# A minibinder against a wheat jacalin-type lectin domain

The target is a jacalin-type lectin domain-containing protein from wheat (Triticum), and the sequence shown may be a single domain of it.

Target sequence: MSKPVKIGPWGGDGGEPRDIEYTPFALVGVAVRSGDAINGVRFTYVDTSGNLHEEEWGGSEAEKFEELLLQELEYVEEISGTYGSPPESYVTSLELVTNKGRTIRGGTAGSGGSFNVPLVSARIIGFFGAAGTTYIDSFGIYVGFAA

The site consists of strands and neighbouring loops, with nonpolar side chains, accessible backbone groups and a pair of glutamates. The 94-residue binder meets it with helix 2, helix 3 and the loop between them.

Starting binder sequence: GTEELVARARAFVDPLVSSPEARAEFSRIVRKFLRAQRKLQENRGNYTEEQFRALIELLYNGLFELLVQFARRHIGGGGHVELAEEIVSFIRSQ

In silico complex, binder last:
């Protein structure tokens, strides 16, 4: 099994670094807290030893909460998002799409920039970035390959 | 366009498979790759050169893996990796 590839992050320089401690094998679930921007994320992944881990980053207060618990043979195959302009360059919107056509999305478009990562056979299995007490300042992905 | 490239890629597999379902599966694989490549190109300005190269190689690696799996499922004999490599090389040259 190939090592996961880190792509990104996108966003600004604020917040504190956030990363996962273990080598991810598969994403189990992901949730996004949002309003006008992305306030926080929570996700669960299985590591290469078969153990589950949960991460929760950013702020706990938000207008909207969306959660995706991945089904059998379901994986996240595309991410897109936007971020704001300096000096407050945090992630303003996110969308995640599964191979089964399910989506979660949050936030509103920002003026700083955008990103989109479409995958073929590969899948999103974890995340990294930076976050403070209110926002996700930057957001990146771990990409793994199908078994 | 997309359909022209799909049709030309089909020439590599149509003589080797007899099932309409297999031929349609192949076309879906190539279309999925071409859609992803187009979206990545449309968003080119949002990446560094290094990020873009990594994303492009990720797409080609994904195409290769799907083609190997396709060949193993639908084509008898050996040479599945070699066929997948030939098809990827063709698509990369376009």
């Amino acid at each position: 099994m190939s090592k996961p590839v880190k792509i990104g992050p996108w966003g600004g320089d604020g917040g504190e670094p956030r990363d996962i401690e273990y080598t991810p094998f598969a994403l189990v679930g992901v949730a996004v807290r949002s309003g006008d921007a992305i306030n926080g994320v929570r996700f669960t992944y299985v590591d290469t030893s078969g153990n589950l881990h949960e991460e929760e980053w950013g702020g706990s207060e938000a207008e909207k909460f969306e959660e995706l618990l991945l089904q059998e043979l379901e994986y996240v195959e595309e991410i897109s998002g936007t971020y704001g302009s300096p000096p407050e360059s945090y992630v303003t919107s996110l969308e995640l799409v599964t191979n089964k056509g399910r989506t979660i999305r949050g936030g509103t478009a920002g003026s700083g920039g955008s990103f989109n990562v479409p995958l073929v056979s590969a899948r999103i299995i974890g995340f990294f970035g930076a976050a403070g007490t209110t926002y996700i300042d930057s957001f990146g992905i771990y990409v793994g390959f199908a078994a | 366009g997309t359909e022209e490239l799909v049709a030309r890629a089909r020439a590599f597999v149509d003589p080797l498979v007899s099932s309409p379902e297999a031929r349609a599966e192949f076309s879906r694989i190539v279309r999925k790759f071409l859609r992803a490549q187009r979206k990545l190109q449309e968003n080119r300005g949002n990446y560094t050169e290094e990020q873009f190269r990594a994303l492009i190689e990720l797409l080609y690696n994904g195409l290769f893996e799907l083609l190997v799996q396709f060949a193993r499922r639908h084509i008898g004999g050996g040479g599945h990796v070699e066929l997948a490599e030939e098809i990827v090389s063709f698509i990369r040259s376009q």

All structures and outcomes here are computational predictions, untested by experiment. Each candidate is built from, and compared with, the best design so far, called the parent sequence.

## Helix faces over target I7 and V117 to S121

Candidate 1 carries L55S in helix 3, and its predicted target engagement is reduced. Leucine rests against target I7 and V117, whereas serine only grazes I7. The small polar side chain probably leaves this nonpolar patch poorly covered. L55 stays.

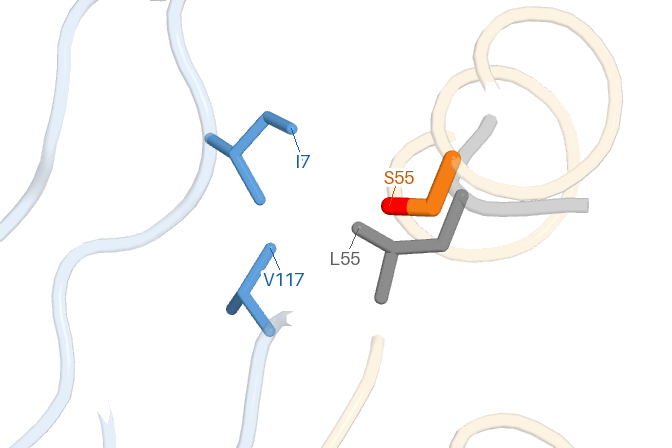
L55S beside target I7 and V117, with the old side chain gray, the new one orange and target residues blue. Dashes in these pictures mark polar contacts in a single prediction; the text goes by what most predictions agree on, which may be fewer bonds.

Relative to the parent sequence, G62N in candidate 2 makes the predicted interaction far weaker. This helix 3 glycine just brushes target V120 and S121, and with asparagine the binder cannot be placed reliably. There may be too little room for the added side chain, so G62 is retained.

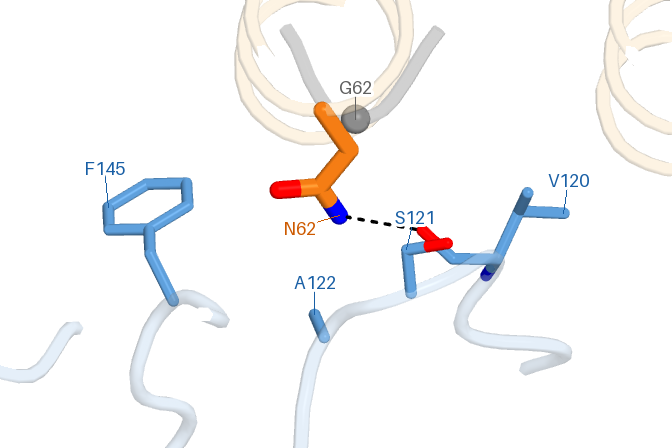
G62N with target V120, S121, A122 and F145.

With A36K in helix 2, candidate 3 is expected to hold the target less firmly. Alanine sits against target P118. Lysine keeps that contact, reaches target L119 and V120, hydrogen-bonds to the L119 backbone and forms a salt bridge with target E77. Binder K39 also gains contact with target N116. These gains do not explain the decline, though confining a long charged side chain may carry a cost. A36 stays.

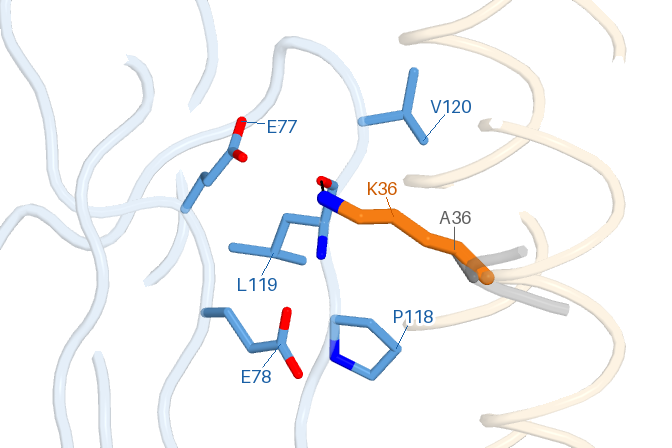
A36K with target E77, E78, P118, L119 and V120.

## Around the connecting loop and target W10

Candidate 4 places Y47S in the loop, and modelled engagement falls. Tyrosine lies against target W10 and hydrogen-bonds to the backbone of target N116. Serine makes no lasting contact, presumably because it is too short, and the change is dropped.

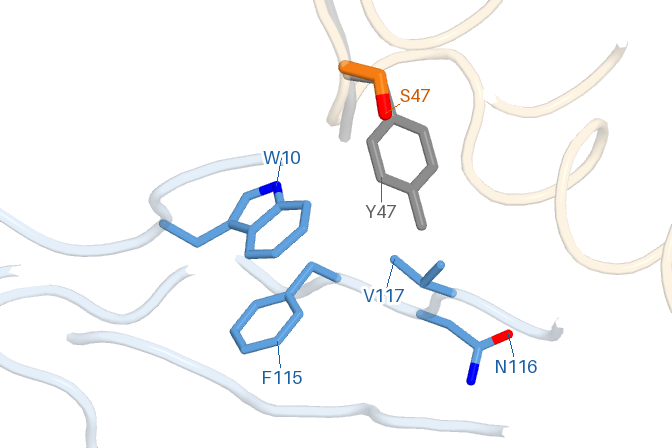
Y47S with target W10, F115, N116 and V117.

In candidate 5, N46L/L66N makes the computed interaction much weaker. At the end of helix 2, N46L gives up hydrogen bonds to target S114, including its backbone, while packing against target S114 and F115. In helix 3, L66N trades packing against target V120 and S121 for a hydrogen bond to S121. Either exchange could be responsible, and neither is kept.

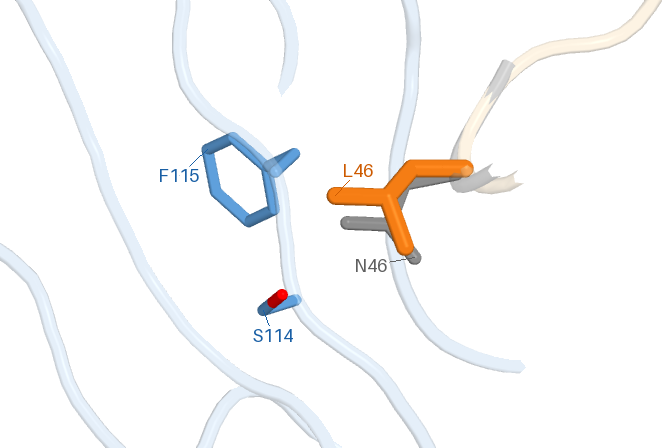
N46L with target S114 and F115.

With Y47F, candidate 6 is predicted to hold the target far more firmly. Removing the hydroxyl sacrifices the hydrogen bond to the target N116 backbone, but the ring now meets target I7 and V117 as well as W10. In this background, fuller nonpolar packing appears to outweigh the lost bond. This candidate becomes the parent sequence.

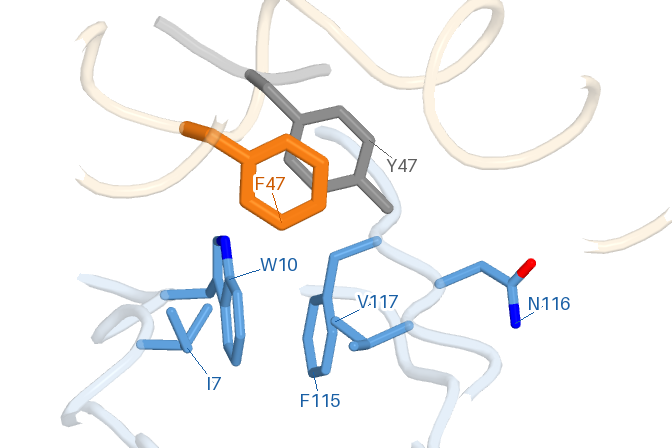
Y47F with target I7, W10, F115, N116 and V117.

## Helices 2 and 3 along the target strands

Candidate 7 introduces Q51E in helix 3, with predicted engagement comparable to the parent sequence. The similarly shaped glutamine and glutamate both lie against target I7 and hydrogen-bond to the target G8 backbone, so the charge seems to matter little. Binder K39 loses its contact with target P118. The parent sequence keeps Q51.

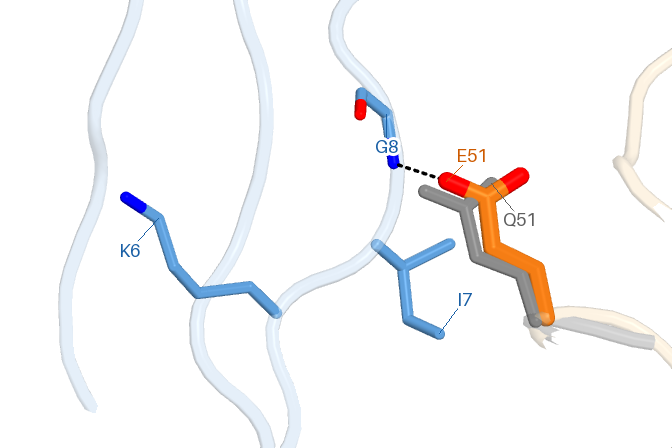
Q51E with target K6, I7 and G8.

K32I, in helix 2 of candidate 8, makes the modelled interaction far weaker. Lysine forms a salt bridge with target E77, which the uncharged isoleucine cannot do, and no dependable bound arrangement emerges. The charge pair plausibly helps position the helix. K32 stays.

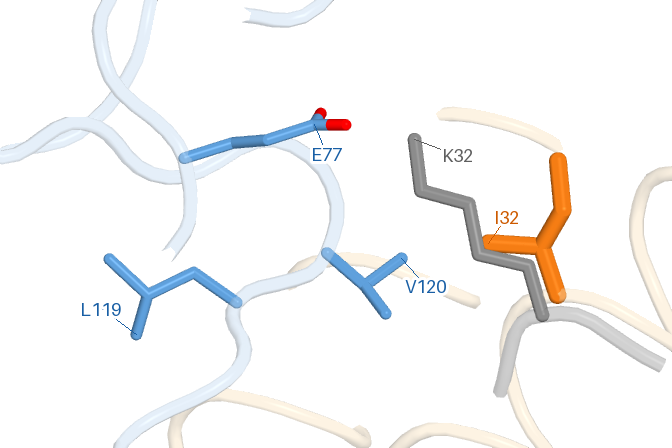
K32I with target E77, L119 and V120.

With L59N in helix 3, candidate 9 is expected to grip the target more firmly. Asparagine preserves leucine's packing against target L119 and V120 and adds hydrogen bonds to the backbone of target P118 and V120. Its amide likely satisfies backbone groups that leucine can only cover. Although binder L66 loses contact with target V120, L59N joins Y47F in the parent sequence.

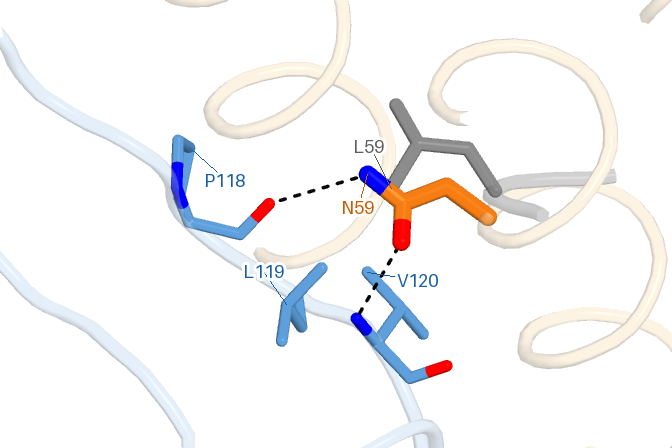
L59N with target P118, L119 and V120.

Candidate 10 combines N46A/L58I, and computed engagement improves. In the current parent sequence, N46 touches target F115 and hydrogen-bonds through its own backbone to target W10. Alanine retains both interactions but loses asparagine's bond to the target S114 backbone. In helix 3, L58 touches target F145, while isoleucine also reaches target V5 and V143. Binder E65 gains a hydrogen bond to target S121. Isoleucine's branching may fit the nonpolar cluster better, but the two contributions cannot be separated. Both changes are carried forward.

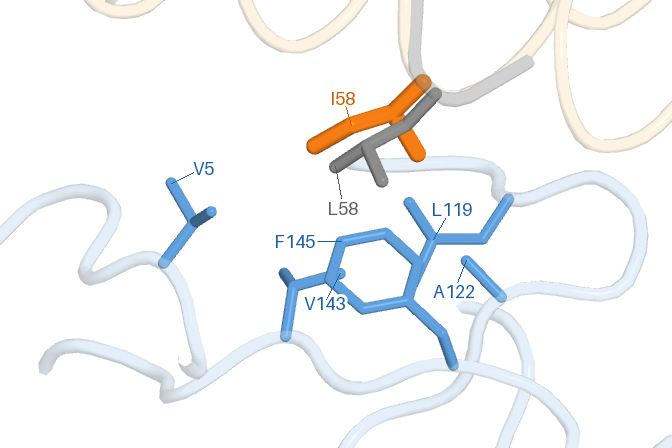
L58I with target V5, L119, A122, V143 and F145.

## The loop and its flanking helices

In candidate 11, the reversion F47Y leaves the predicted interaction about as strong as before. Tyrosine keeps the packing against target I7 and W10 and exchanges contact with target V117 for the hydrogen bond to the target N116 backbone. Phenylalanine's earlier advantage thus seems to depend on the surrounding sequence, perhaps because tyrosine now reaches I7 too. F47 stays.

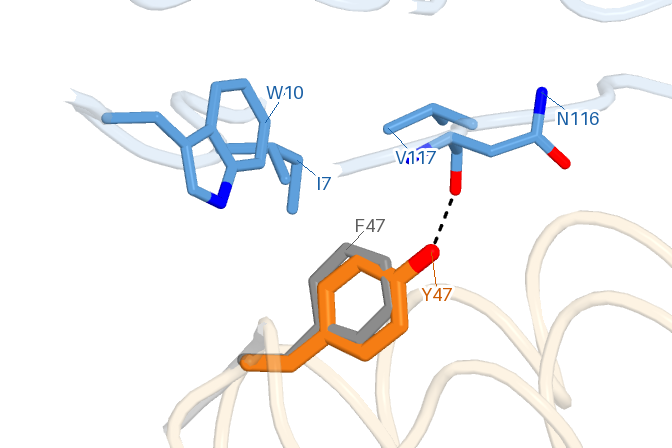
F47Y with target I7, W10, N116 and V117.

With F47I, candidate 12 is modelled to hold the target about as firmly as the parent sequence. Isoleucine loses the ring's contacts with target I7 and V117 but still meets target W10. Together with the serine result, this suggests that reaching W10 is the basic requirement here, even without a ring. The change is not adopted.

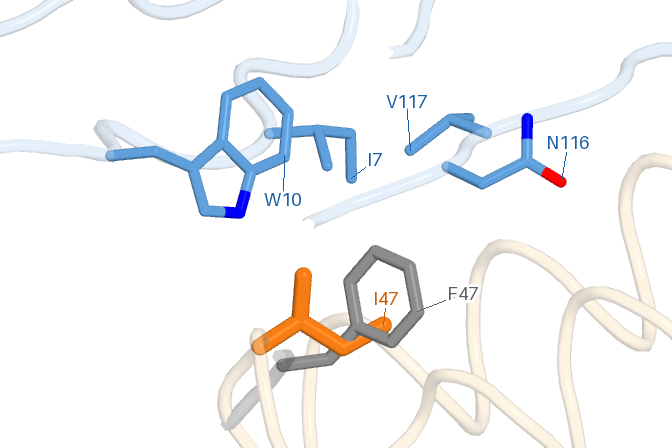
F47I with target I7, W10, N116 and V117.

Candidate 13 carries K39A in helix 2, and expected engagement is essentially unchanged. Alanine contacts target P118 as lysine does, so the long chain and its charge appear dispensable in this background. The parent sequence retains K39.

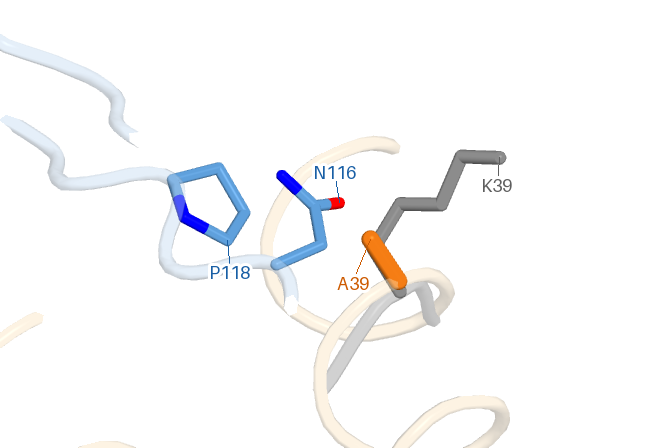
K39A with target N116 and P118.

N43Y/L63W in candidate 14 makes the computed interaction neither clearly stronger nor weaker. In helix 2, N43 only skims target S114 and N116, whereas tyrosine lies against both and against target F115. At position 63 in helix 3, leucine and tryptophan alike hardly reach target V120. The extra packing brings no evident net benefit, and neither change is kept.

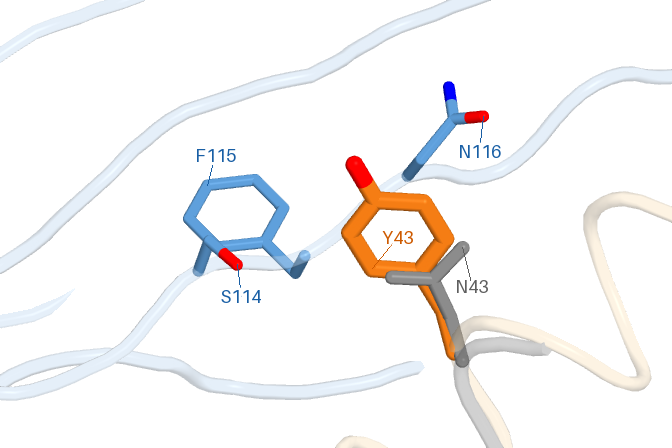
N43Y with target S114, F115 and N116.

## The helix 3 face and helix 4

With L55Y/L66V, candidate 15 is predicted to hold the target far less firmly. Tyrosine keeps contact with target V117 and hydrogen-bonds to the target P118 backbone, but leaves target I7. The shorter valine nearly loses leucine's contact with target S121. Binder Q51 also stops packing against I7, and binder E65 loses its bond to S121. Helix 3 may be seated less well, though neither change can be singled out. Both are dropped.

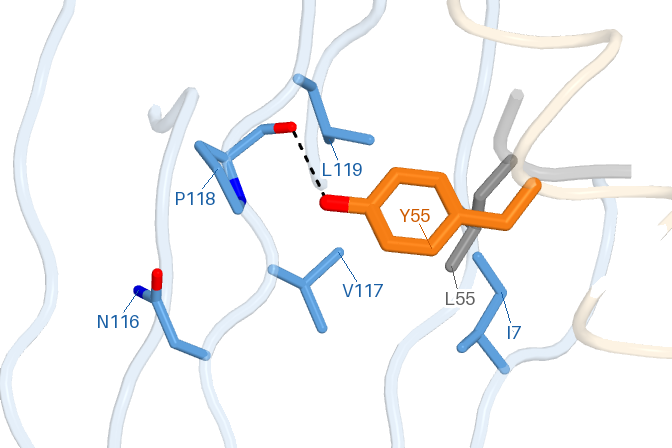
L55Y with target I7, N116, V117, P118 and L119.

Candidate 16 carries Q51E/E85R, and modelled engagement is comparable to the parent sequence. Glutamate again preserves glutamine's contacts with target I7 and the target G8 backbone. Position 85, in helix 4, has no persistent target contact with either side chain. Binder K39 gains a salt bridge with target E78, without apparent benefit, and the parent sequence stands.

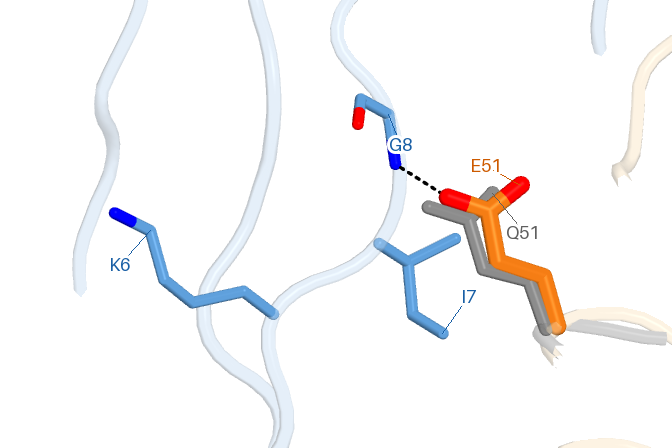
Q51E with target K6, I7 and G8.

## The whole interface

The best design overall is candidate 10, which carries N46A/Y47F/L58I/L59N and is predicted to engage the target far better than the starting binder, with a confidently modelled interface.

Final binder sequence: GTEELVARARAFVDPLVSSPEARAEFSRIVRKFLRAQRKLQENRGAFTEEQFRALIEINYNGLFELLVQFARRHIGGGGHVELAEEIVSFIRSQ

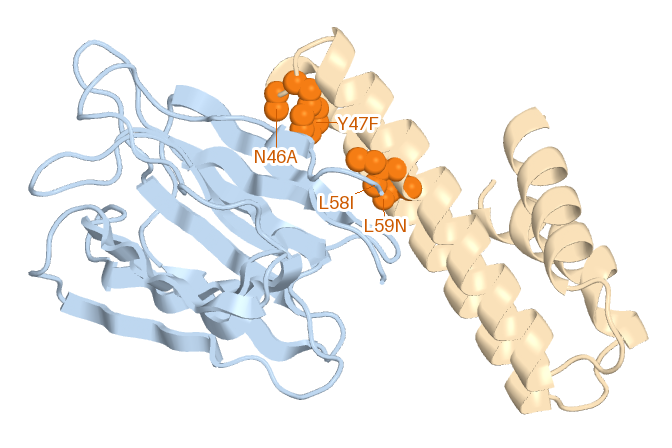
The final complex, with the target pale blue, the binder pale orange and side chains that differ from the start as orange spheres.

The predictions favor nonpolar packing combined with well-placed polar groups. On helix 3, binder L55 covers target I7 and V117, and binder I58 meets target V5, V143 and F145. Binder N59 supplies an amide for the backbone of target P118 and V120, while position 51 accepts glutamine or glutamate against target I7 and G8. Loop position 47 calls for a bulky side chain against target W10, with phenylalanine doing well in both backgrounds tested. On helix 2, the favored residues are lysine at 32, opposite target E77, and a small alanine at 36, against target P118.

The predictions argue against serine at binder position 47 or 55, asparagine in place of G62, lysine at 36 and loss of the K32 charge pair. L66 is prudent to keep, although it is only ever changed alongside another residue. Additional contacts alone do not ensure stronger predicted binding.